# Substitutions in a nanobody against a DUF2200 protein

The target is a DUF2200 domain-containing protein from Lacticaseibacillus.

Target sequence: MTKSVGEMKMASIYALYLNKVRRKGRSQAELNAVLGWLTGWPEEELAALPETLTVAHFCDQAKWTTHADQISGMICGVRVEKVTDPLMRRVREMDKVVDELAKGRPIAKIIRSGQPN

Starting nanobody, numbered sequentially: QVQLQESGGGLVQAGGSLRLSCAASGNIFLIHDVGWYRQAPGKEREFVAGIRWNGRTDYADSVKGRFTISRDNAKNTVYLQMNSLKPEDTAVYYCAVLFLSGSVRGGEPDYWGQGTQVTVSS

Folding the sequences together gives this model.
Amino acid sequence: MTKSVGEMKMASIYALYLNKVRRKGRSQAELNAVLGWLTGWPEEELAALPETLTVAHFCDQAKWTTHADQISGMICGVRVEKVTDPLMRRVREMDKVVDELAKGRPIAKIIRSGQPN
Amino acid sequence: QVQLQESGGGLVQAGGSLRLSCAASGNIFLIHDVGWYRQAPGKEREFVAGIRWNGRTDYADSVKGRFTISRDNAKNTVYLQMNSLKPEDTAVYYCAVLFLSGSVRGGEPDYWGQGTQVTVSS
Repeated sequence: MTKSVGEMKMASIYALYLNKVRRKGRSQAELNAVLGWLTGWPEEELAALPETLTVAHFCDQAKWTTHADQISGMICGVRVEKVTDPLMRRVREMDKVVDELAKGRPIAKIIRSGQPN
Repeated sequence: QVQLQESGGGLVQAGGSLRLSCAASGNIFLIHDVGWYRQAPGKEREFVAGIRWNGRTDYADSVKGRFTISRDNAKNTVYLQMNSLKPEDTAVYYCAVLFLSGSVRGGEPDYWGQGTQVTVSS
């Protein structure tokens, strides 16, 4: 049976994010702030994701920021704004903002607001 | 925790073949890039081959035409088929995952396996 991104465990992806941002000198609190802004998940719940929660359910329960469409650019070899699968696009949006955090960008510049690009 | 386990290394005569495997916990290869790297004694670790989550491949010039990287999505496993092996291919081979940005050739992988020894005798 072919596996899809929606069947992946969100806690596993979160652990990869946390490990990377910590290696780059950023804190779990900063990771939770960025992901909380993007997804609308409470920061305390991000810190304690159930191991059974799938990516599909996490994204379905999210209250995505109205500014998510401003997330653009290259991540994992693709441009976020050109990803056509809705679920994969949400995953790549998370990937992009976490990558920006890992690269040392101030949170104020990661959080999109104001005028569309 | 991400765990990467290489297997398939060993001793082989020049001209022979080996197939390395890299298995990961979870389905992380579905959305992430994977590379094979090698380190000979006294040398820096070098890129060998890479496969993107979308199936695109890249190879170091020294192995192009002899090595083939592939992925079995159902088994969450990446393979390195090594043909026409030369003594210069002797090294510890590492599987590694590039998470988020970067390139398999020039990037800094985020997660490394423990390595498997390949020894090619003349």

All structures and binding outcomes here are computed predictions, not measurements.

## L30→P/D110→W

Q: What does L30→P/D110→W do to predicted affinity?

A: It reduces it sharply. The binder's L30 lay against target S4, and its D110 formed salt bridges with target K20 and R23. The variant cannot be placed reliably, so lost charge pairing is only one possible cause.

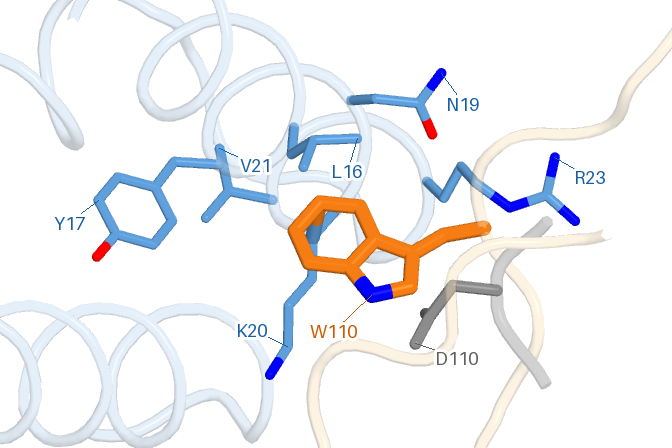
D110→W near target K20 and R23, with the old side chain gray, the new one orange and target residues blue. The close-ups each come from a single predicted structure, whose polar contacts are dashed; the description keeps to bonds found in a majority of the models.

## I31→H/W53→F

Q: Does I31→H/W53→F leave predicted binding unchanged?

A: No, it goes down. In CDR1, H31 trades packing against target V5, M8 and M88 for contact with I13 and hydrogen bonds to R92 and D95. In CDR2, F53 loses tryptophan's hydrogen bond to the target's C76 backbone. Either loss could matter.

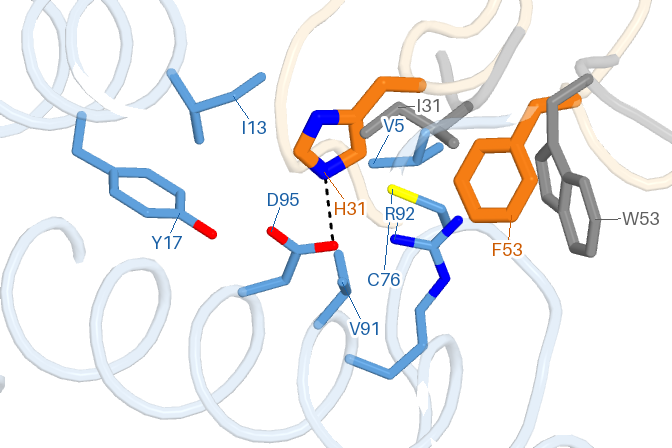
I31→H/W53→F near target V5, I13, C76, R92 and D95.

## E108→D/D110→E

Q: With E108→D/D110→E, would modelled binding get stronger?

A: No, it would stay about the same, so the parent sequence stands. D108 loses a marginal contact with target K24, while E110 keeps the salt bridges to target K20 and R23. Preserving the charge probably cushions the change.

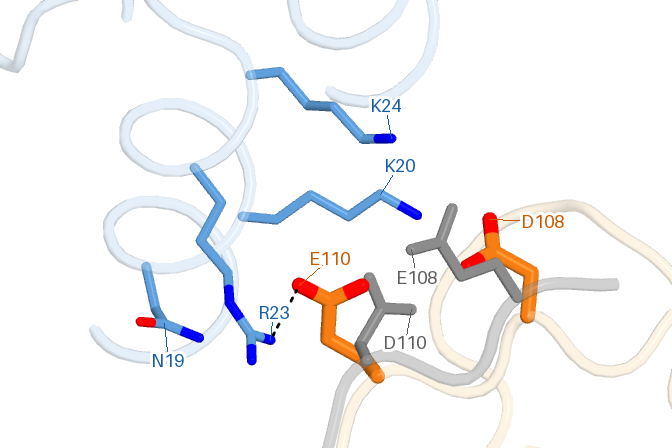
E108→D/D110→E near target K20, R23 and K24.

## I31→F/L100→W

Q: For predicted binding, is I31→F/L100→W an upgrade or a downgrade?

A: A steep downgrade, with no dependable model of the complex. The binder's I31 sat against target V5 and M8, and its L100 among target Y17, D95, V98 and D99. Larger rings may overcrowd either site.

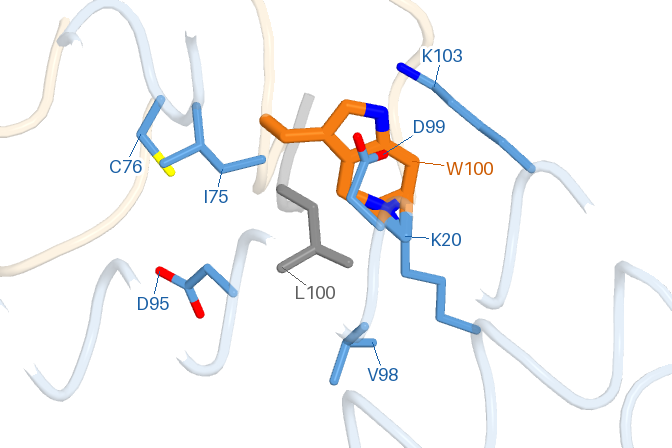
L100→W near target I75, D95, V98 and D99.

## S101→K/D110→S

Q: After S101→K/D110→S, is the binder expected to attach better?

A: No, less well. K101 gives up a hydrogen bond to target D99 and puts positive charge near target K20. S110 replaces the salt bridges to target K20 and R23 with hydrogen bonds. Both substitutions plausibly suit this basic patch poorly.

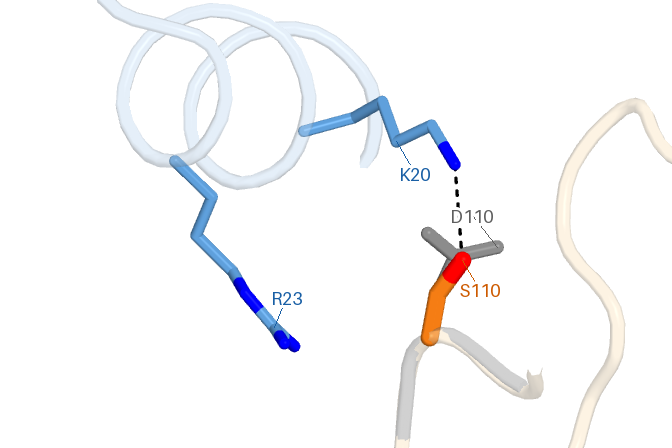
D110→S beside target K20 and R23.

## N54→D/E108→D

Q: Which way does N54→D/E108→D move predicted binding?

A: Upward, and this design becomes the parent sequence. Where E108 only grazed target K24, D108 forms salt bridges with both R23 and K24. Binder position 54 has no stable contact before or after, but contacts shift elsewhere too, so neither substitution earns sole credit.

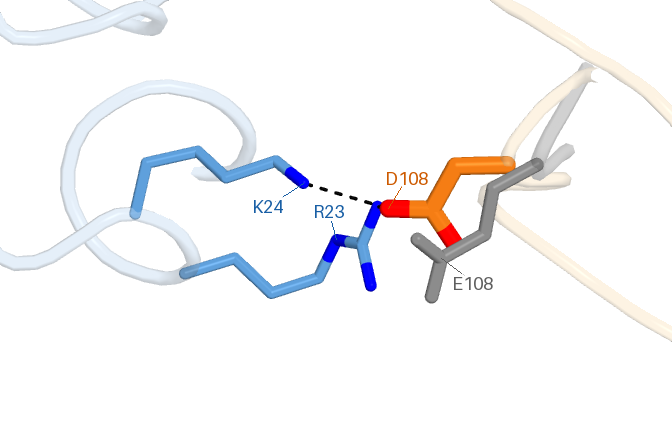
E108→D beside target R23 and K24.

## L100→M

Q: What does L100→M do to computed affinity?

A: It reduces it. Methionine keeps leucine's contacts with target Y17, D95 and V98 and reaches K20, I75, C76 and D99, but the binder's F99 comes off target Y17. The longer, more flexible chain may fit less well despite touching more.

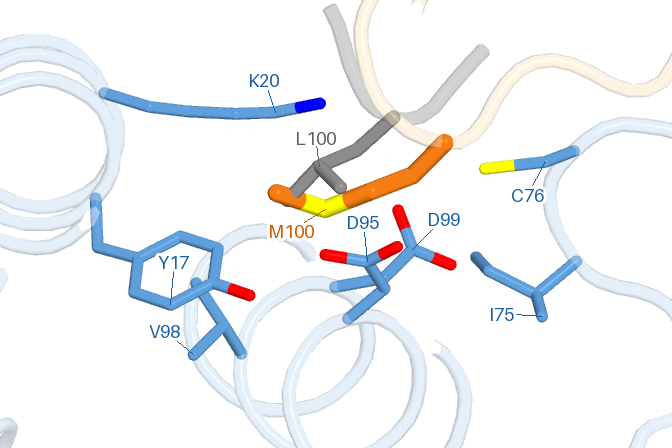
L100→M among target Y17, I75, D95 and V98.

## N27→Y/D108→S

Q: Is modelled binding unchanged by N27→Y/D108→S?

A: No, it falls. Binder position 27 moves its hydrogen bond and packing from target T2 to K3, and neutral S108 loses the salt bridges to target R23 and K24. Both could contribute.

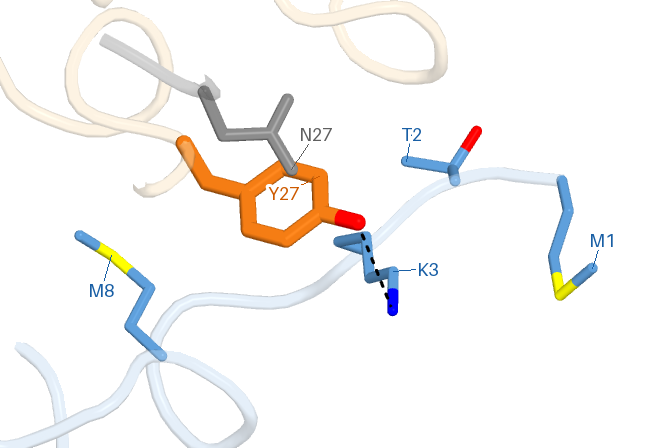
N27→Y near target T2, K3 and M8.

## R56→F/D108→E

Q: If the binder carried R56→F/D108→E, would predicted binding strengthen?

A: No, it would weaken. Phenylalanine cannot replace arginine's hydrogen bond to the target's G77 backbone, and E108, though still acidic, loses its hold on target R23 and K24 here. The two effects cannot be separated.

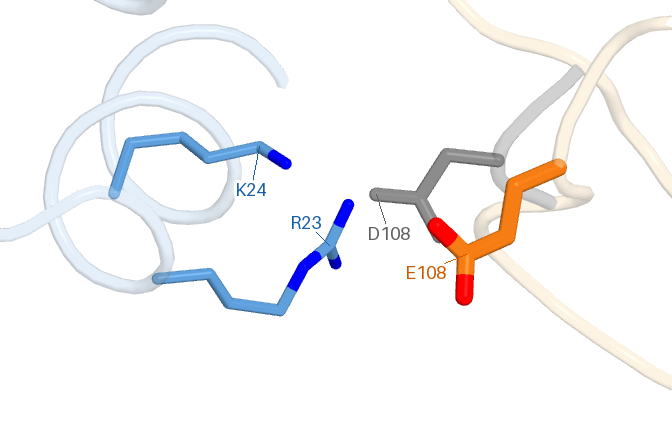
D108→E beside target R23 and K24.

## G102→D/D108→E

Q: Is G102→D/D108→E a predicted upgrade or downgrade?

A: An upgrade, and both substitutions enter the parent sequence. Where glycine made no lasting contact, D102 hydrogen-bonds to the target's C76 backbone. The restored E108 pairs with target K24 but not R23. The new bond may help, though D102 is not tested alone.

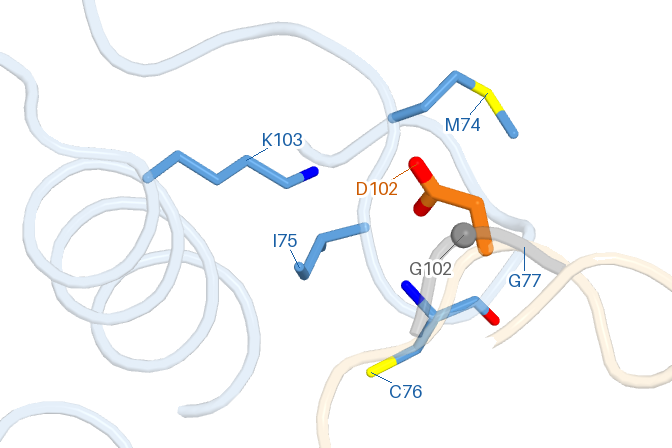
G102→D near target C76, G77 and K103.

## H32→A

Q: Is the binder predicted to attach better after H32→A?

A: Yes, and the parent sequence takes it on. Alanine drops histidine's contact with target L16, while binder I28 now meets L16 and binder Y111 rests against target N19. Binder R56 and D102 lose their hydrogen bonds to the target loop. Trimming the side chain may let its neighbours settle against the helix.

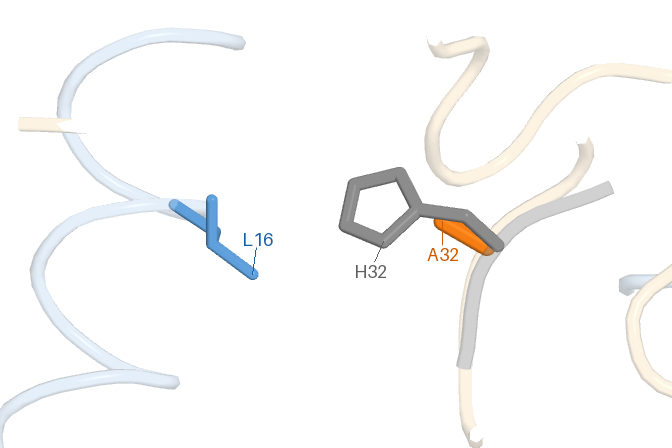
H32→A beside target L16.

## L30→Q/I31→Y

Q: In which direction does L30→Q/I31→Y shift modelled binding?

A: Downward. Q30 exchanges packing against target S4 for a hydrogen bond to the K3 backbone. Y31 adds contacts with target I13, L16, Y17 and D95, but binder I28 leaves L16. Tyrosine may be displacing a useful neighbour.

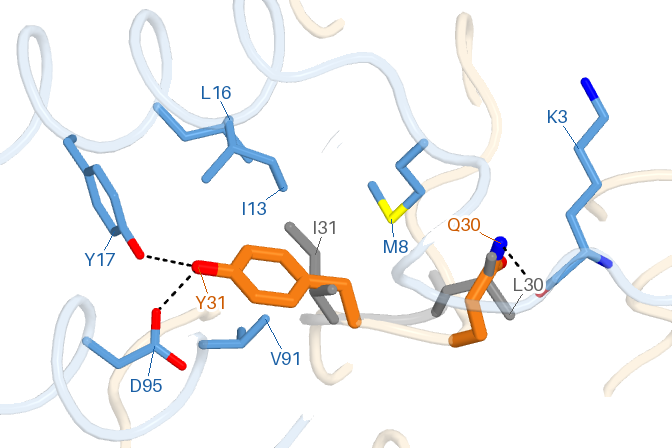
L30→Q/I31→Y near target K3, M8, L16, Y17 and D95.

## S101→Y

Q: How does S101→Y affect predicted affinity?

A: It lowers it. Serine only brushed target C76, whereas tyrosine hydrogen-bonds to target K20. The contacts do not explain the loss, though a bulky ring may strain CDR3.

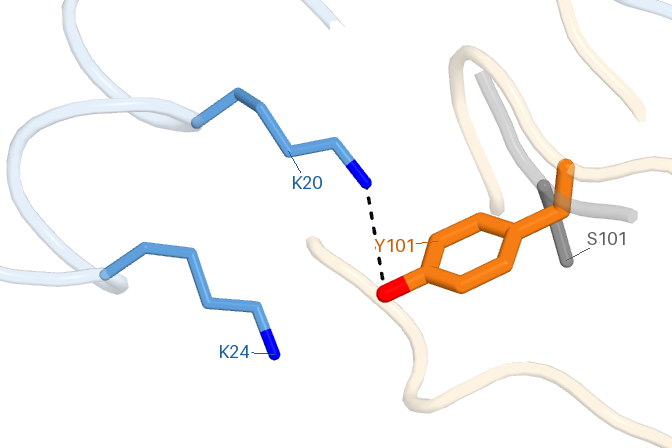
S101→Y near target K20 and K24.

## R56→I

Q: Does R56→I leave computed binding unchanged?

A: Yes, roughly, and it is not kept. In this parent sequence arginine only skims target C76 and G77, so little seems lost when isoleucine makes no stable contact.

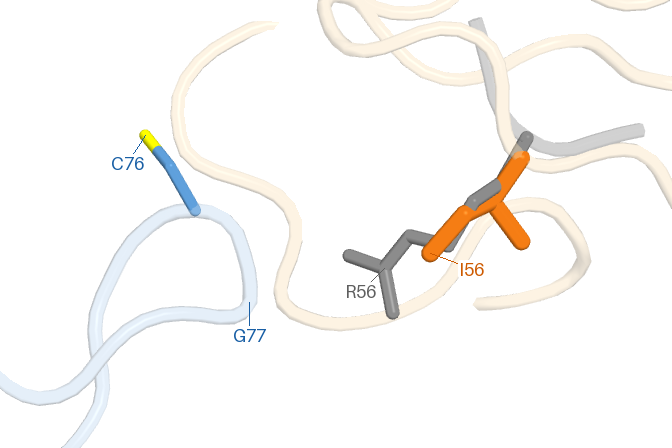
R56→I near target C76 and G77.

## L100→E

Q: Would L100→E make predicted binding stronger?

A: No, much weaker. Glutamate occupies leucine's place against target Y17 and V98, but brings negative charge close to target D95 and D99, making repulsion the likely cause. Binder D102 also loses a salt bridge with target K103.

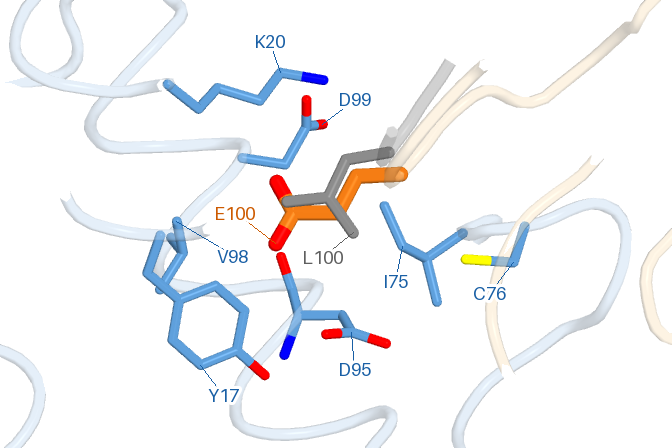
L100→E among target Y17, D95, V98 and D99.

## S101→W/Y111→R

Q: For modelled binding, is S101→W/Y111→R an upgrade or a downgrade?

A: A large downgrade. Y111 lay against target L16 and N19 and hydrogen-bonded to N19, and arginine keeps none of this. W101, like serine, hardly reaches the target, but its bulk may add to the cost, as tyrosine's seemed to.

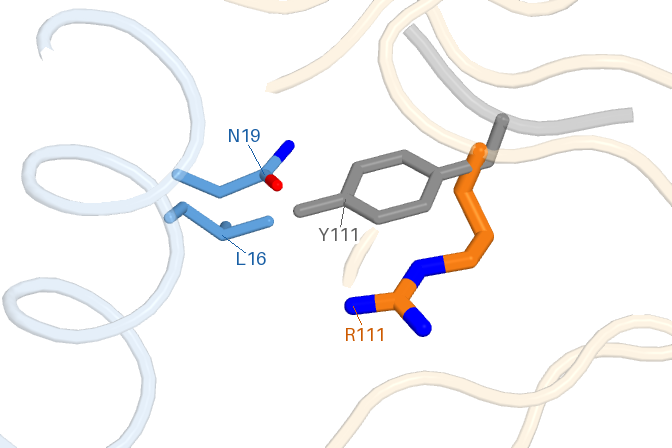
Y111→R beside target L16 and N19.

## I31→V

Q: After I31→V, is attachment expected to improve?

A: No, it is about as before, and isoleucine stays. Valine still lies against target V5 and M8 and adds I13, suggesting that either compact, branched hydrophobic residue serves.

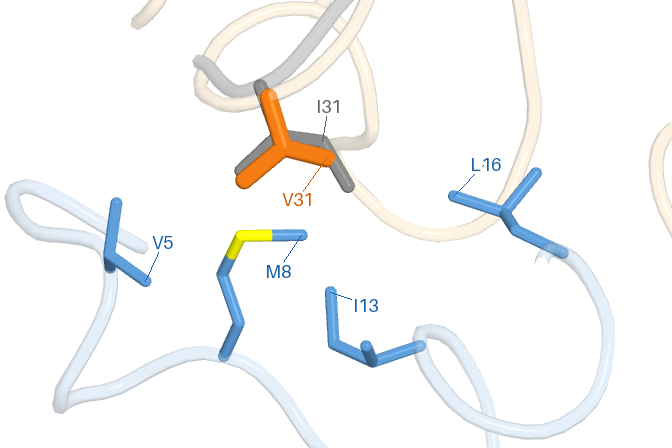
I31→V among target V5, M8, I13 and L16.

## N27→L/R52→Y

Q: Which way does predicted binding go with N27→L/R52→Y?

A: Far downward. L27 loses the hydrogen bond to target T2 and leans on K3 and M8 instead. Y52 loses arginine's faint contact with target C76 and G77. Packing also lapses at target V5 and N19, suggesting a wider disturbance from either substitution.

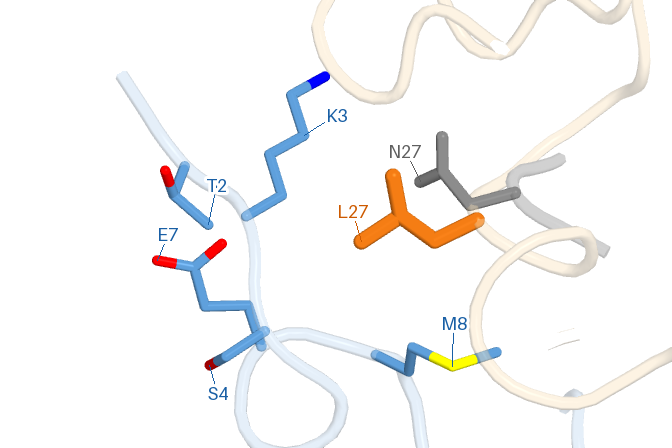
N27→L near target T2, K3 and M8.

## L30→G/R56→I

Q: What does L30→G/R56→I do to modelled affinity?

A: It reduces it. Glycine forfeits leucine's packing against target S4 and M8, and binder I31 leaves target V5. I56 again makes no stable contact. Because R56→I alone changes little, L30→G is the likelier cause.

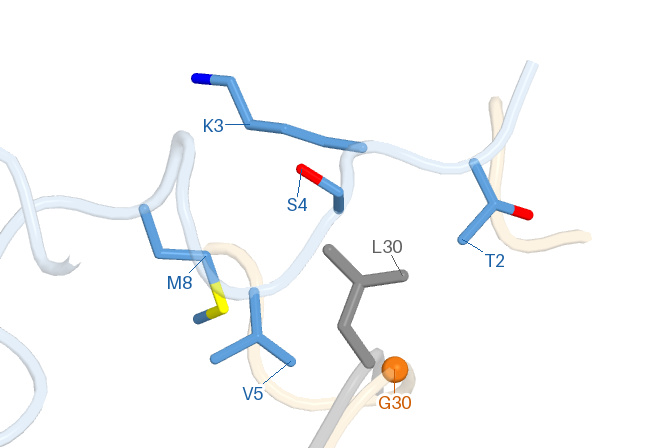
L30→G near target S4, V5 and M8.

## What this target wants

The best design carries H32→A/N54→D/G102→D, with position 108 back at glutamate. It is predicted to bind far better than the starting nanobody, with a confidently modelled interface.

Final sequence: QVQLQESGGGLVQAGGSLRLSCAASGNIFLIADVGWYRQAPGKEREFVAGIRWDGRTDYADSVKGRFTISRDNAKNTVYLQMNSLKPEDTAVYYCAVLFLSDSVRGGEPDYWGQGTQVTVSS

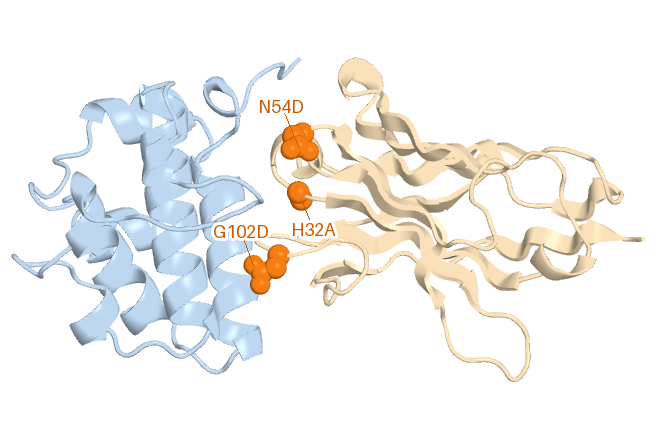
The final complex, with the target pale blue, the binder pale orange and the side chains of H32→A/N54→D/G102→D as orange spheres.

The predictions favor an acidic CDR3 where the target is basic: D110 facing target K20 and R23, E108 facing target R23 and K24, and D102 facing target K103. They also favor leucine at binder position 100, against target Y17 and V98, with the binder's aromatic F99 and Y111 along the helix carrying target L16.

In CDR1, they favor hydrophobic L30 and isoleucine or valine at 31 against target M8, and a small residue at 32. Binder N27 and W53 supply hydrogen bonds to target T2 and C76, although neither is varied alone. Binder position 56 tolerates isoleucine.

The predictions argue against negative charge or methionine at binder position 100, bulky rings at 101 and glycine at 30. Designs that remove the charge at 110 or the ring at 111 also fare poorly, though always alongside another substitution.